# A minibinder against triosephosphate isomerase

An exposed β-strand poses two chemical problems for a binder: its backbone needs hydrogen-bond partners, and the greasy side chains around it need cover from water. The site studied here, on triosephosphate isomerase from Desulfobacterales, offered such strands, bordered by helices and charged loops.

Target sequence: MEIRRSFIAGNWKMFKTVSEAVETAARLLKLVKDAEAEVMIAPPFTAISAVNDVIKGSQVSLGAQNLFWESKGAYTGEISPEMLYSAGCRYVIIGHSERRQYFGETDEGVNKKIRAAINAGLMPVLCVGETESERESKKHFLYLTNR

Starting binder, 94 residues: DPADRRRIIVVREYRRESDDDDAVFVISFDPARGSASGIISFDDDGDLYQHRNNRDRLLVTRKEYEEPKRLGRIFRQLFGDPEAEFIIVFRNAD

The predicted pose of the binder on its target:
């Protein structure tokens, strides 16, 4: 019997120092060694590079928790899609409810982030929540293209 | 952009109040198979259903969910943080 493959992502949110992230990633690799599902982890920006060094070459993929839509520029504190791709990310979480709630992220901003992520070779993981934005979110198409 | 829809994983947040299921559940649908709208819930047998237009549609069997559930528990143990989030996406295999 054939079982559909799944994608399991761990969003670390605002947790883990660099050393904690490296240790967690190393332990995760051992525990998911035989898993058939795709596994992605999204550590905070500060740990991305170090975690990538741990998981590079394995079945575990790396994602970011956010990005800014410009490729470069005078945007102090922001992280571009190119920076994330260069650091080893292949996924990015976009539109998380906490960003809408705490940081005022809008559907317009989310659309810009999606386009920027795709253009940089990242796979957007687009969150749609209870905001009842279905008038603007009739683009809620659920599809994962296998690579 | 319709041309880009195949390059996006779309997630709908669903949160259970159980201590075992702090994960945010995500359903990835092939647009050709149906709408992404609706309410998602587990029945008593552990099967995951979509509830839309007063109809119930089986999305994931208990057997298909077993590995994602185990991996989610592993993540929970490893992260050690109660607010860490697990996103589970099921691809359309058919």
């Amino acid at each position: 019997m054939e079982i559909r493959r799944s994608f399991i992502a761990g969003n670390w949110k605002m947790f883990k120092t660099v050393s904690e992230a490296v240790e967690t990633a190393a332990r995760l690799l051992k525990l998911v060694k035989d898993a058939e599902a795709e596994v992605m982890i999204a550590p905070p920006f500060t740990a991305i590079s170090a975690v990538n060094d741990v998981i590079k070459g394995s079945q575990v993929s790396l994602g970011a928790q956010n990005l800014f839509w410009e490729s470069k520029g005078a945007y102090t504190g922001e992280i571009s899609p190119e920076m994330l791709y260069s650091a080893g990310c292949r996924y990015v979480i976009i539109g998380h409810s906490e960003r809408r709630q705490y940081f005022g992220e809008t559907d317009e901003g989310v659309n810009k982030k999606i386009r920027a992520a795709i253009n940089a070779g990242l796979m957007p993981v687009l969150c749609v929540g209870e905001t009842e934005s279905e008038r603007e979110s009739k683009k809620h198409f659920l599809y994962l293209t296998n690579r | 952009d319709p041309a880009d829809r195949r390059r996006i994983i779309v997630v709908r947040e669903y949160r259970r109040e159980s201590d075992d299921d702090d994960a945010v559940f995500v359903i990835s649908f092939d647009p050709a198979r149906g709408s992404a709208s609706g309410i998602i819930s587990f029945d008593d047998d552990g099967d995951l259903y979509q509830h839309r237009n007063n109809r119930d549609r089986l999305l994931v069997t208990r057997k298909e969910y077993e590995e994602p559930k185990r991996l989610g528990r592993i993540f929970r143990q490893l992260f050690g943080d109660p607010e860490a989030e697990f996103i589970i996406v099921f691809r359309n295999a058919d």

Every structure and effect described here came from computational prediction, not measurement. Each round added mutations to the best design so far, called the template, and was judged against it. Mutated residues always belong to the binder.

## The first strand and its surroundings

Round 1 combined Arg7Leu, Glu13Leu and Lys63Leu. Arg7 had touched target Ile118 and hydrogen-bonded to its backbone, Glu13 had bonded to target Ser97 and the Val128 backbone, and Lys63 had rested on target Ile3. The set was predicted to weaken binding, and the binder could not be placed reliably. Leucine side chains form no hydrogen bonds, which may have mattered, but no single mutation could be blamed.

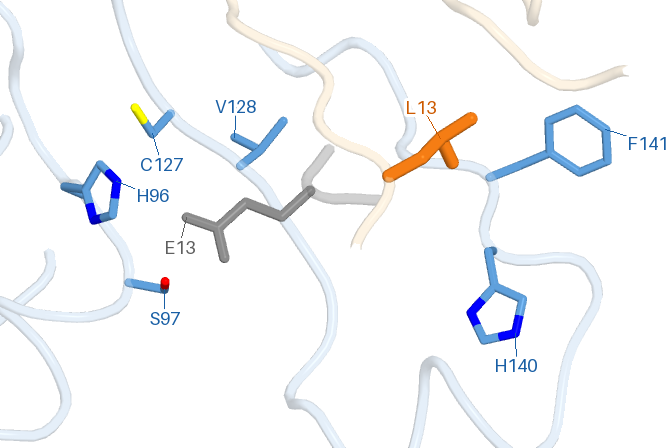
Glu13Leu near target His96, Ser97 and Val128, with the old side chain gray, the new one orange and target residues blue. The close-ups each come from a single predicted structure, whose polar contacts are dashed; some don't hold up in repeat predictions, and the text doesn't count them.

Round 2 introduced Phe29Leu and Pro31Ser at positions with no consistent target contact. Predicted binding was essentially unchanged, so the template stayed. The binder's placement was uncertain, leaving little to interpret.

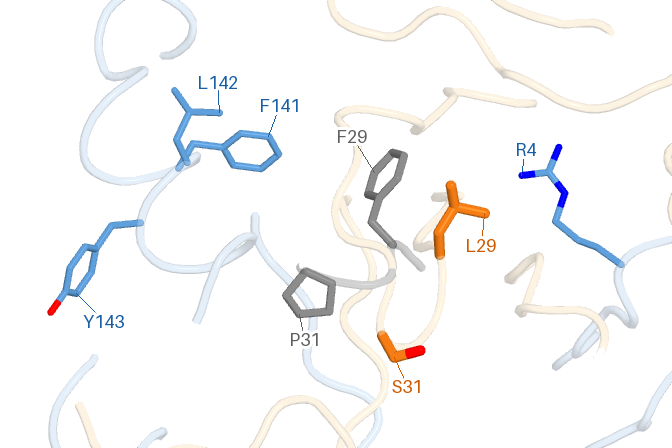
Phe29Leu and Pro31Ser, with target Arg4, Phe141, Leu142 and Tyr143.

Round 3 paired Glu13Ser, at the residue bonded to target Ser97 and Val128, with Ser28Tyr, which lay outside the interface. Weaker binding was predicted, and no dependable arrangement emerged. Serine may have been too short to reach Ser97, although the bulky tyrosine could equally have disturbed the binder.

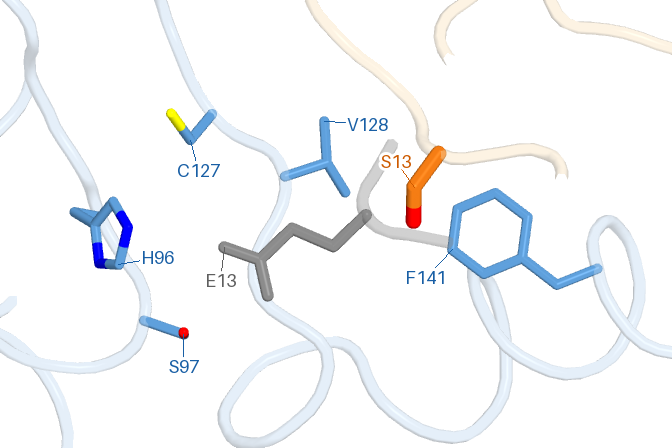
Glu13Ser, with target His96, Ser97, Cys127 and Val128.

## The helix and the N-terminal loop

In round 4, Leu71Ile and Phe75Ala came with Arg91Asn. Leu71 had lain against target Ile8, Val32 and Ala35, and Phe75 had covered Ile8, Ala9, Gly10, Leu28 and Val39. Arg91 had only brushed target Arg4, Arg5 and Glu38. Together they were predicted to weaken binding, and the complex was too uncertain to read. Stripping a large ring from a hydrophobic patch was a plausible cause.

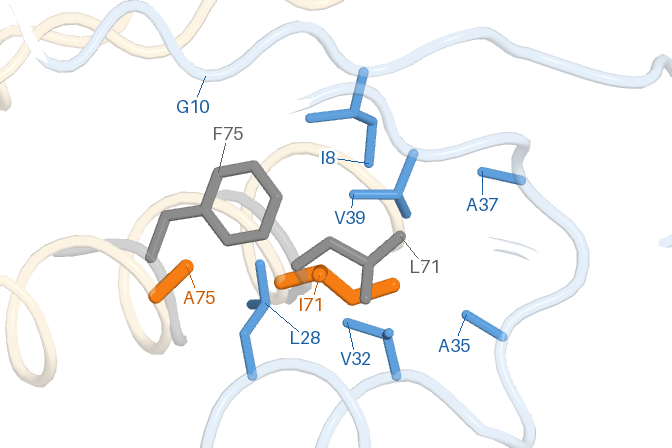
Phe75Ala and Leu71Ile, with target Ile8, Gly10, Leu28, Val32 and Val39.

Round 5 tested Ala3Ile alone, at a loop position that had made no lasting contact. It was predicted to strengthen binding and became the template. Ile3 lay against target Arg115, the binder shifted, and its Arg12 gained a salt bridge to target Glu134. The larger side chain probably found purchase on the aliphatic stem of Arg115, though the shift may also have contributed.

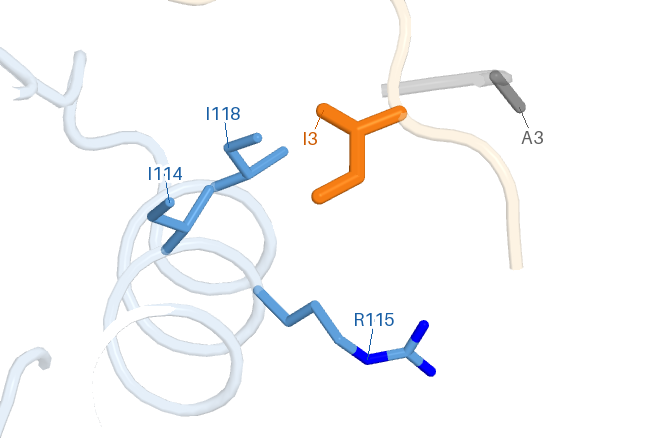
Ala3Ile, with target Ile114, Arg115 and Ile118.

Round 6 brought Ile27Val, Leu78Asp and Phe90Val. Ile27 had no regular target partner, Leu78 had leaned on target Arg27, Leu28 and Leu31, and Phe90 had touched target Ser6. The prediction was for weaker binding, with no trustworthy placement. A carboxylate beside two leucines would be costly to bury, making Asp78 a reasonable suspect.

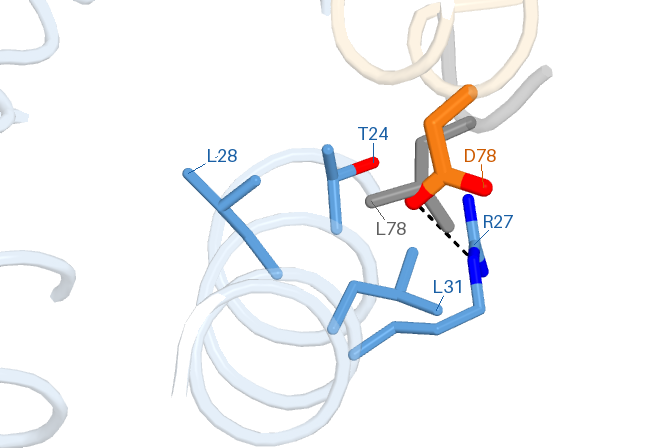
Leu78Asp, with target Thr24, Arg27, Leu28 and Leu31.

## The paired strands and the hydrophobic patch

Round 7 combined Ile9Leu, Ile27Phe and Ile88Gln. Ile9 had paired with the backbone of target Pro124 and Leu126 while contacting Phe7, Tyr91, Met123 and Val125. Ile88 had touched target Ile8, and Ile27 had nothing steady. This combination was predicted to weaken binding and left the binder's position unresolved. All three mutations removed β-branched residues, which favor strands, so the sheet may have suffered.

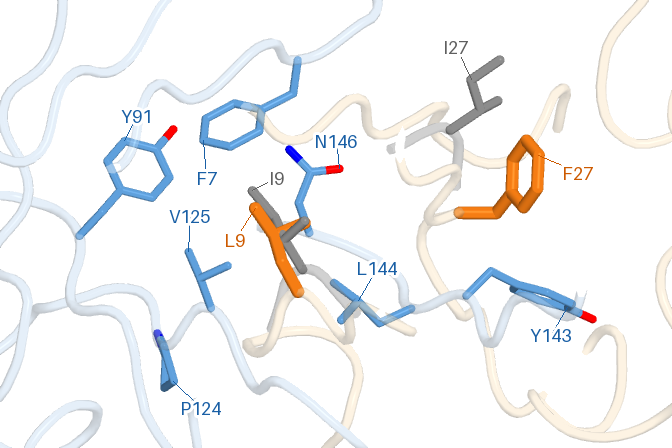
Ile9Leu and Ile27Phe, with target Phe7, Tyr91, Pro124, Val125 and Leu144.

Round 8 made Asp1Glu, Pro82Glu and Phe86Leu. Asp1 had formed a salt bridge with target Arg115, Pro82 had no stable contact, and Phe86 had grazed target Ala9. Stronger binding was predicted, and all three were carried forward.

Glu1 kept the salt bridge and added a backbone hydrogen bond to Arg115. Glu82 met target Phe15 and formed a salt bridge with Lys16, while Leu86 reached target Ile8. Nearby, binder Leu78 took over a backbone bond to Lys16 from Phe79, and Phe75 lost touch with Ile8. Charge pairing and closer packing could both have helped.

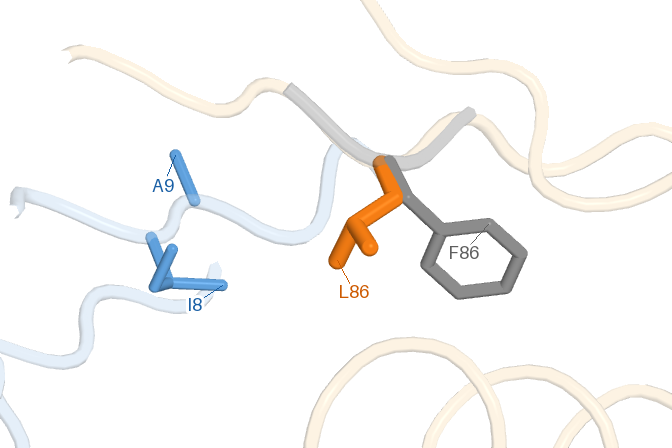
Phe86Leu, with target Ile8 and Ala9.

Round 9 joined Arg33Gly, away from the contacts, to Leu71Phe, at the residue facing target Ile8, Val32 and Ala35. The pair was predicted to strengthen binding and gave the next template. Phe71 kept those partners and added Val39, while Gly33 remained out of contact. Binder Arg70 gained a bond to the target Leu31 backbone, although Val10 and Ile88 each lost a contact. The ring probably filled the patch more fully, but it was not tested alone.

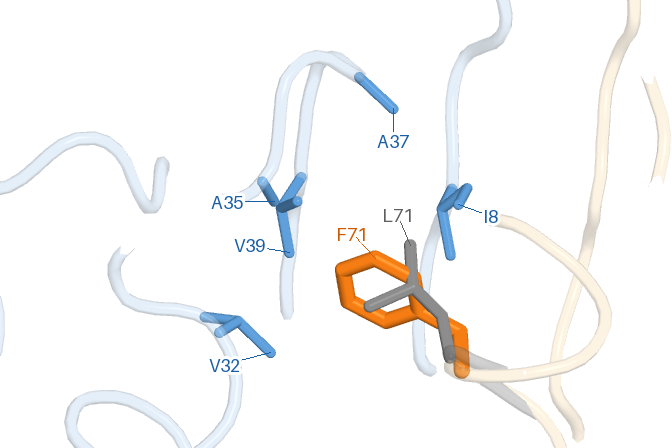
Leu71Phe, with target Ile8, Val32, Ala35, Ala37 and Val39.

Round 10 tried Arg12Leu, Arg15Ser and Phe71Tyr. Arg12 had rested on target Val128, Arg15 had skimmed Leu142 and Tyr143, and Phe71 had occupied the patch just described. Binding was predicted to weaken. Leu12 added target Leu142 and Tyr143, Ser15 just reached Arg135, and Tyr71 kept the same partners, while binder Glu67 lost its packing on Ala35. The contacts did not clearly explain the result, though a hydroxyl may have suited the nonpolar patch poorly.

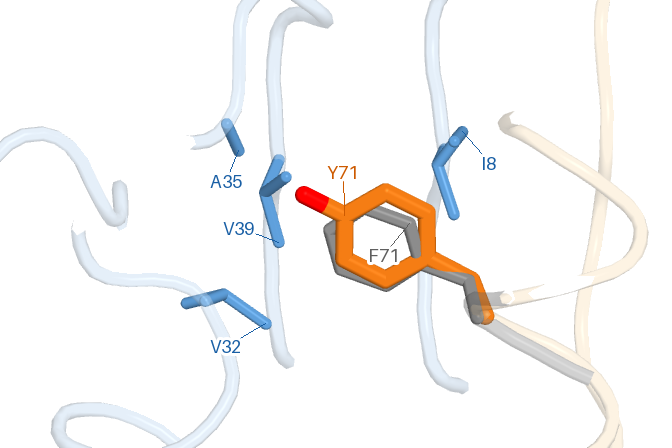
Phe71Tyr, with target Ile8, Val32, Ala35 and Val39.

## The flanking loops and the last strand

Round 11 comprised Arg7Gln, Arg15Pro and Asn92Pro. Arg7 had lain on target Ile118, Arg15 had marginal contact with Leu142 and Tyr143, and Asn92 had touched target Arg4. These were predicted to strengthen binding and entered the template. Gln7 kept Ile118, Pro15 made no steady contact, and Pro92 only brushed Arg4 and Arg5. Binder Pro2 gained target Arg147. So little new contact hardly explained the gain; stiffer loops or less positive charge near target arginines were possible reasons.

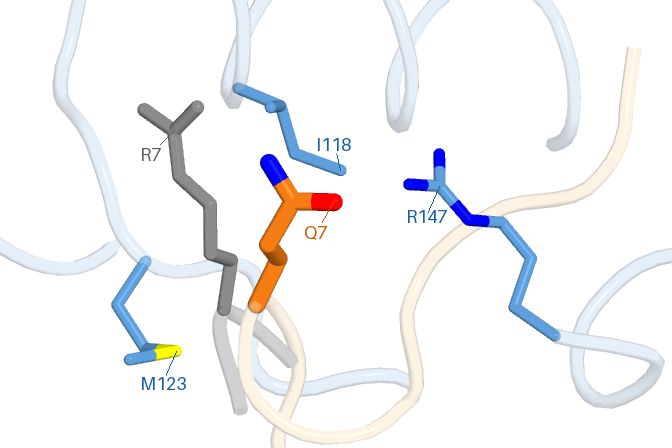
Arg7Gln, with target Ile118, Met123 and Arg147.

Round 12 applied Arg6Asp, Ser35Val and Phe90Tyr. Arg6 had grazed target Met123, Ser35 had no fixed partner, and Phe90 had sat against target Ser6. The trio was predicted to weaken binding. Yet Asp6 still grazed Met123, Val35 brushed target Lys138, and Tyr90 added Arg4. Binder Glu13 also recovered its bonds to Ser97 and Val128, which had lapsed in the template. These contacts did not account for the decline.

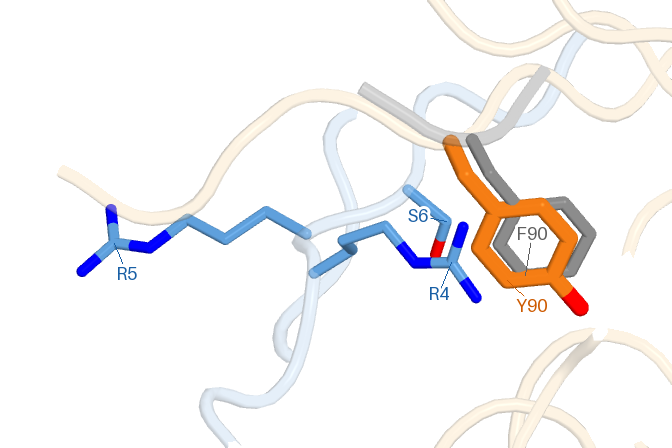
Phe90Tyr, with target Arg4, Arg5 and Ser6.

Round 13 grouped Arg5Pro, Glu83Asp and Glu85Asp. Arg5 had touched target Thr145, and Glu83 had skimmed Lys13 and Phe15. Glu85 had hydrogen-bonded to target Asn11 and His96 and rested on Lys13. The outcome was weaker predicted binding. Both aspartates formed salt bridges with Lys13, and Asp85 kept its hydrogen bonds, but Asp83 lay close to target Glu98. Pro5 lost Thr145, and binder Pro2 and Val11 lost Arg147 and Cys127. Charge repulsion or a proline-distorted loop may have outweighed the new bridges.

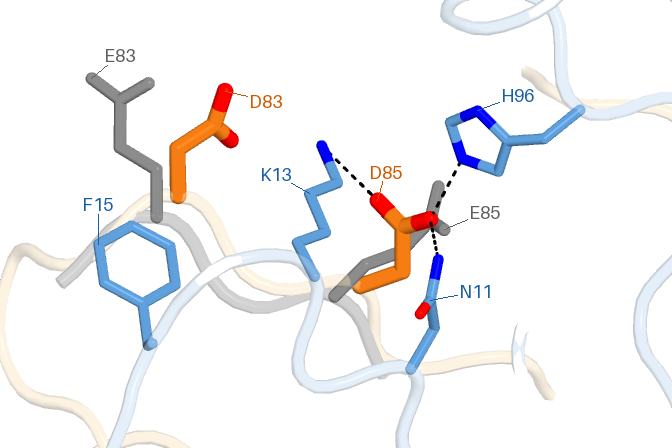
Glu85Asp and Glu83Asp, with target Asn11, Lys13, Phe15 and His96.

Round 14 paired Tyr14Asn, at a residue without steady contact, with Arg91Lys. By then Arg91 had a backbone pairing with target Arg5 and a salt bridge to Glu38. The mutations were predicted to weaken binding. Lys91 lost both interactions and made a backbone bond to target Arg4 instead, while Asn14 just reached Glu130. Binder Pro2 lost Arg147, although Asp44, Asp47 and Leu48 gained contacts at target Leu144 and Thr145. Arginine's longer, forked side chain probably suited Glu38 better than lysine did.

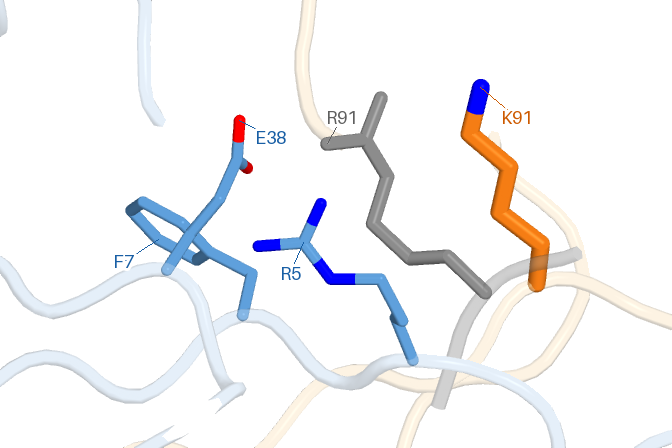
Arg91Lys, with target Arg5, Phe7 and Glu38.

Round 15 tested Arg5Glu alone, replacing the residue that touched target Thr145. Predicted binding stayed about level, and the template was retained. Glu5 made no steady contact, binder Ile3 lost Arg115, and Ala93 gained target Glu2. The Thr145 contact thus appeared dispensable, and its loss alone was unlikely to explain round 13.

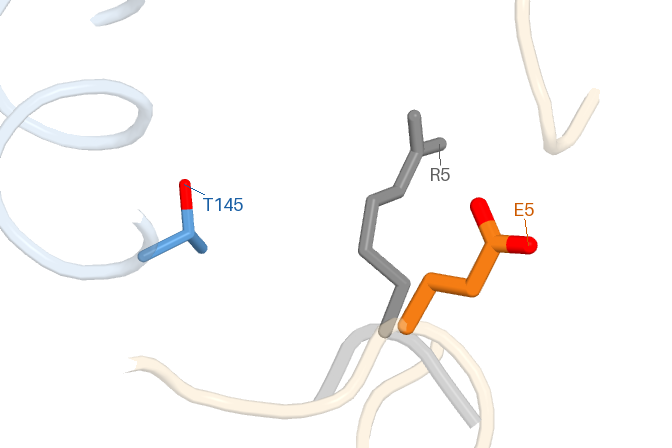
Arg5Glu, with target Thr145.

## The whole interface

The best design came from round 11 and carried Asp1Glu, Ala3Ile, Arg7Gln, Arg15Pro, Arg33Gly, Leu71Phe, Pro82Glu, Phe86Leu and Asn92Pro. It was predicted to bind far more strongly than the starting binder, with a confidently modelled interface.

Final sequence: EPIDRRQIIVVREYPRESDDDDAVFVISFDPAGGSASGIISFDDDGDLYQHRNNRDRLLVTRKEYEEPKRFGRIFRQLFGDEEAELIIVFRPAD

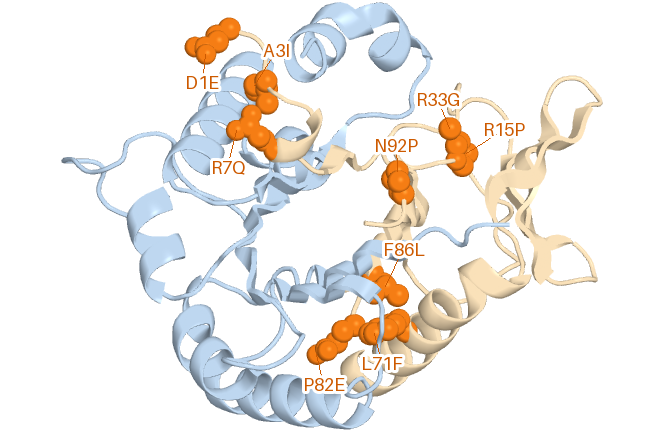
The final complex, with the target pale blue, the binder pale orange and side chains that differ from the start as orange spheres.

The predictions favored a binder that paired with two target strands. Binder Ile9 and Val11 ran along target Pro124 to Val128, while Glu85, Ile87, Val89 and Arg91 ran along target Asn11 to Arg5. Between them, the helix supplied large nonpolar side chains: Phe71 for target Ile8, Val32, Ala35 and Val39, Phe75 for Gly10, and Leu78 and Phe79 around Thr24.

At the rim, the predictions favored isoleucine at binder position 3 against target Arg115, the only gain isolated to one mutation. The best design also matched charges, with binder Glu64, Glu82 and Arg91 opposite target Arg4, Lys16 and Glu38.

Less certainly, because mutations came in groups, the predictions argued against small or polar residues on the helix's hydrophobic face, loss of β-branching in the strands, an acid close to target Glu98, and lysine at position 91. Extra contacts alone did not ensure stronger predicted binding.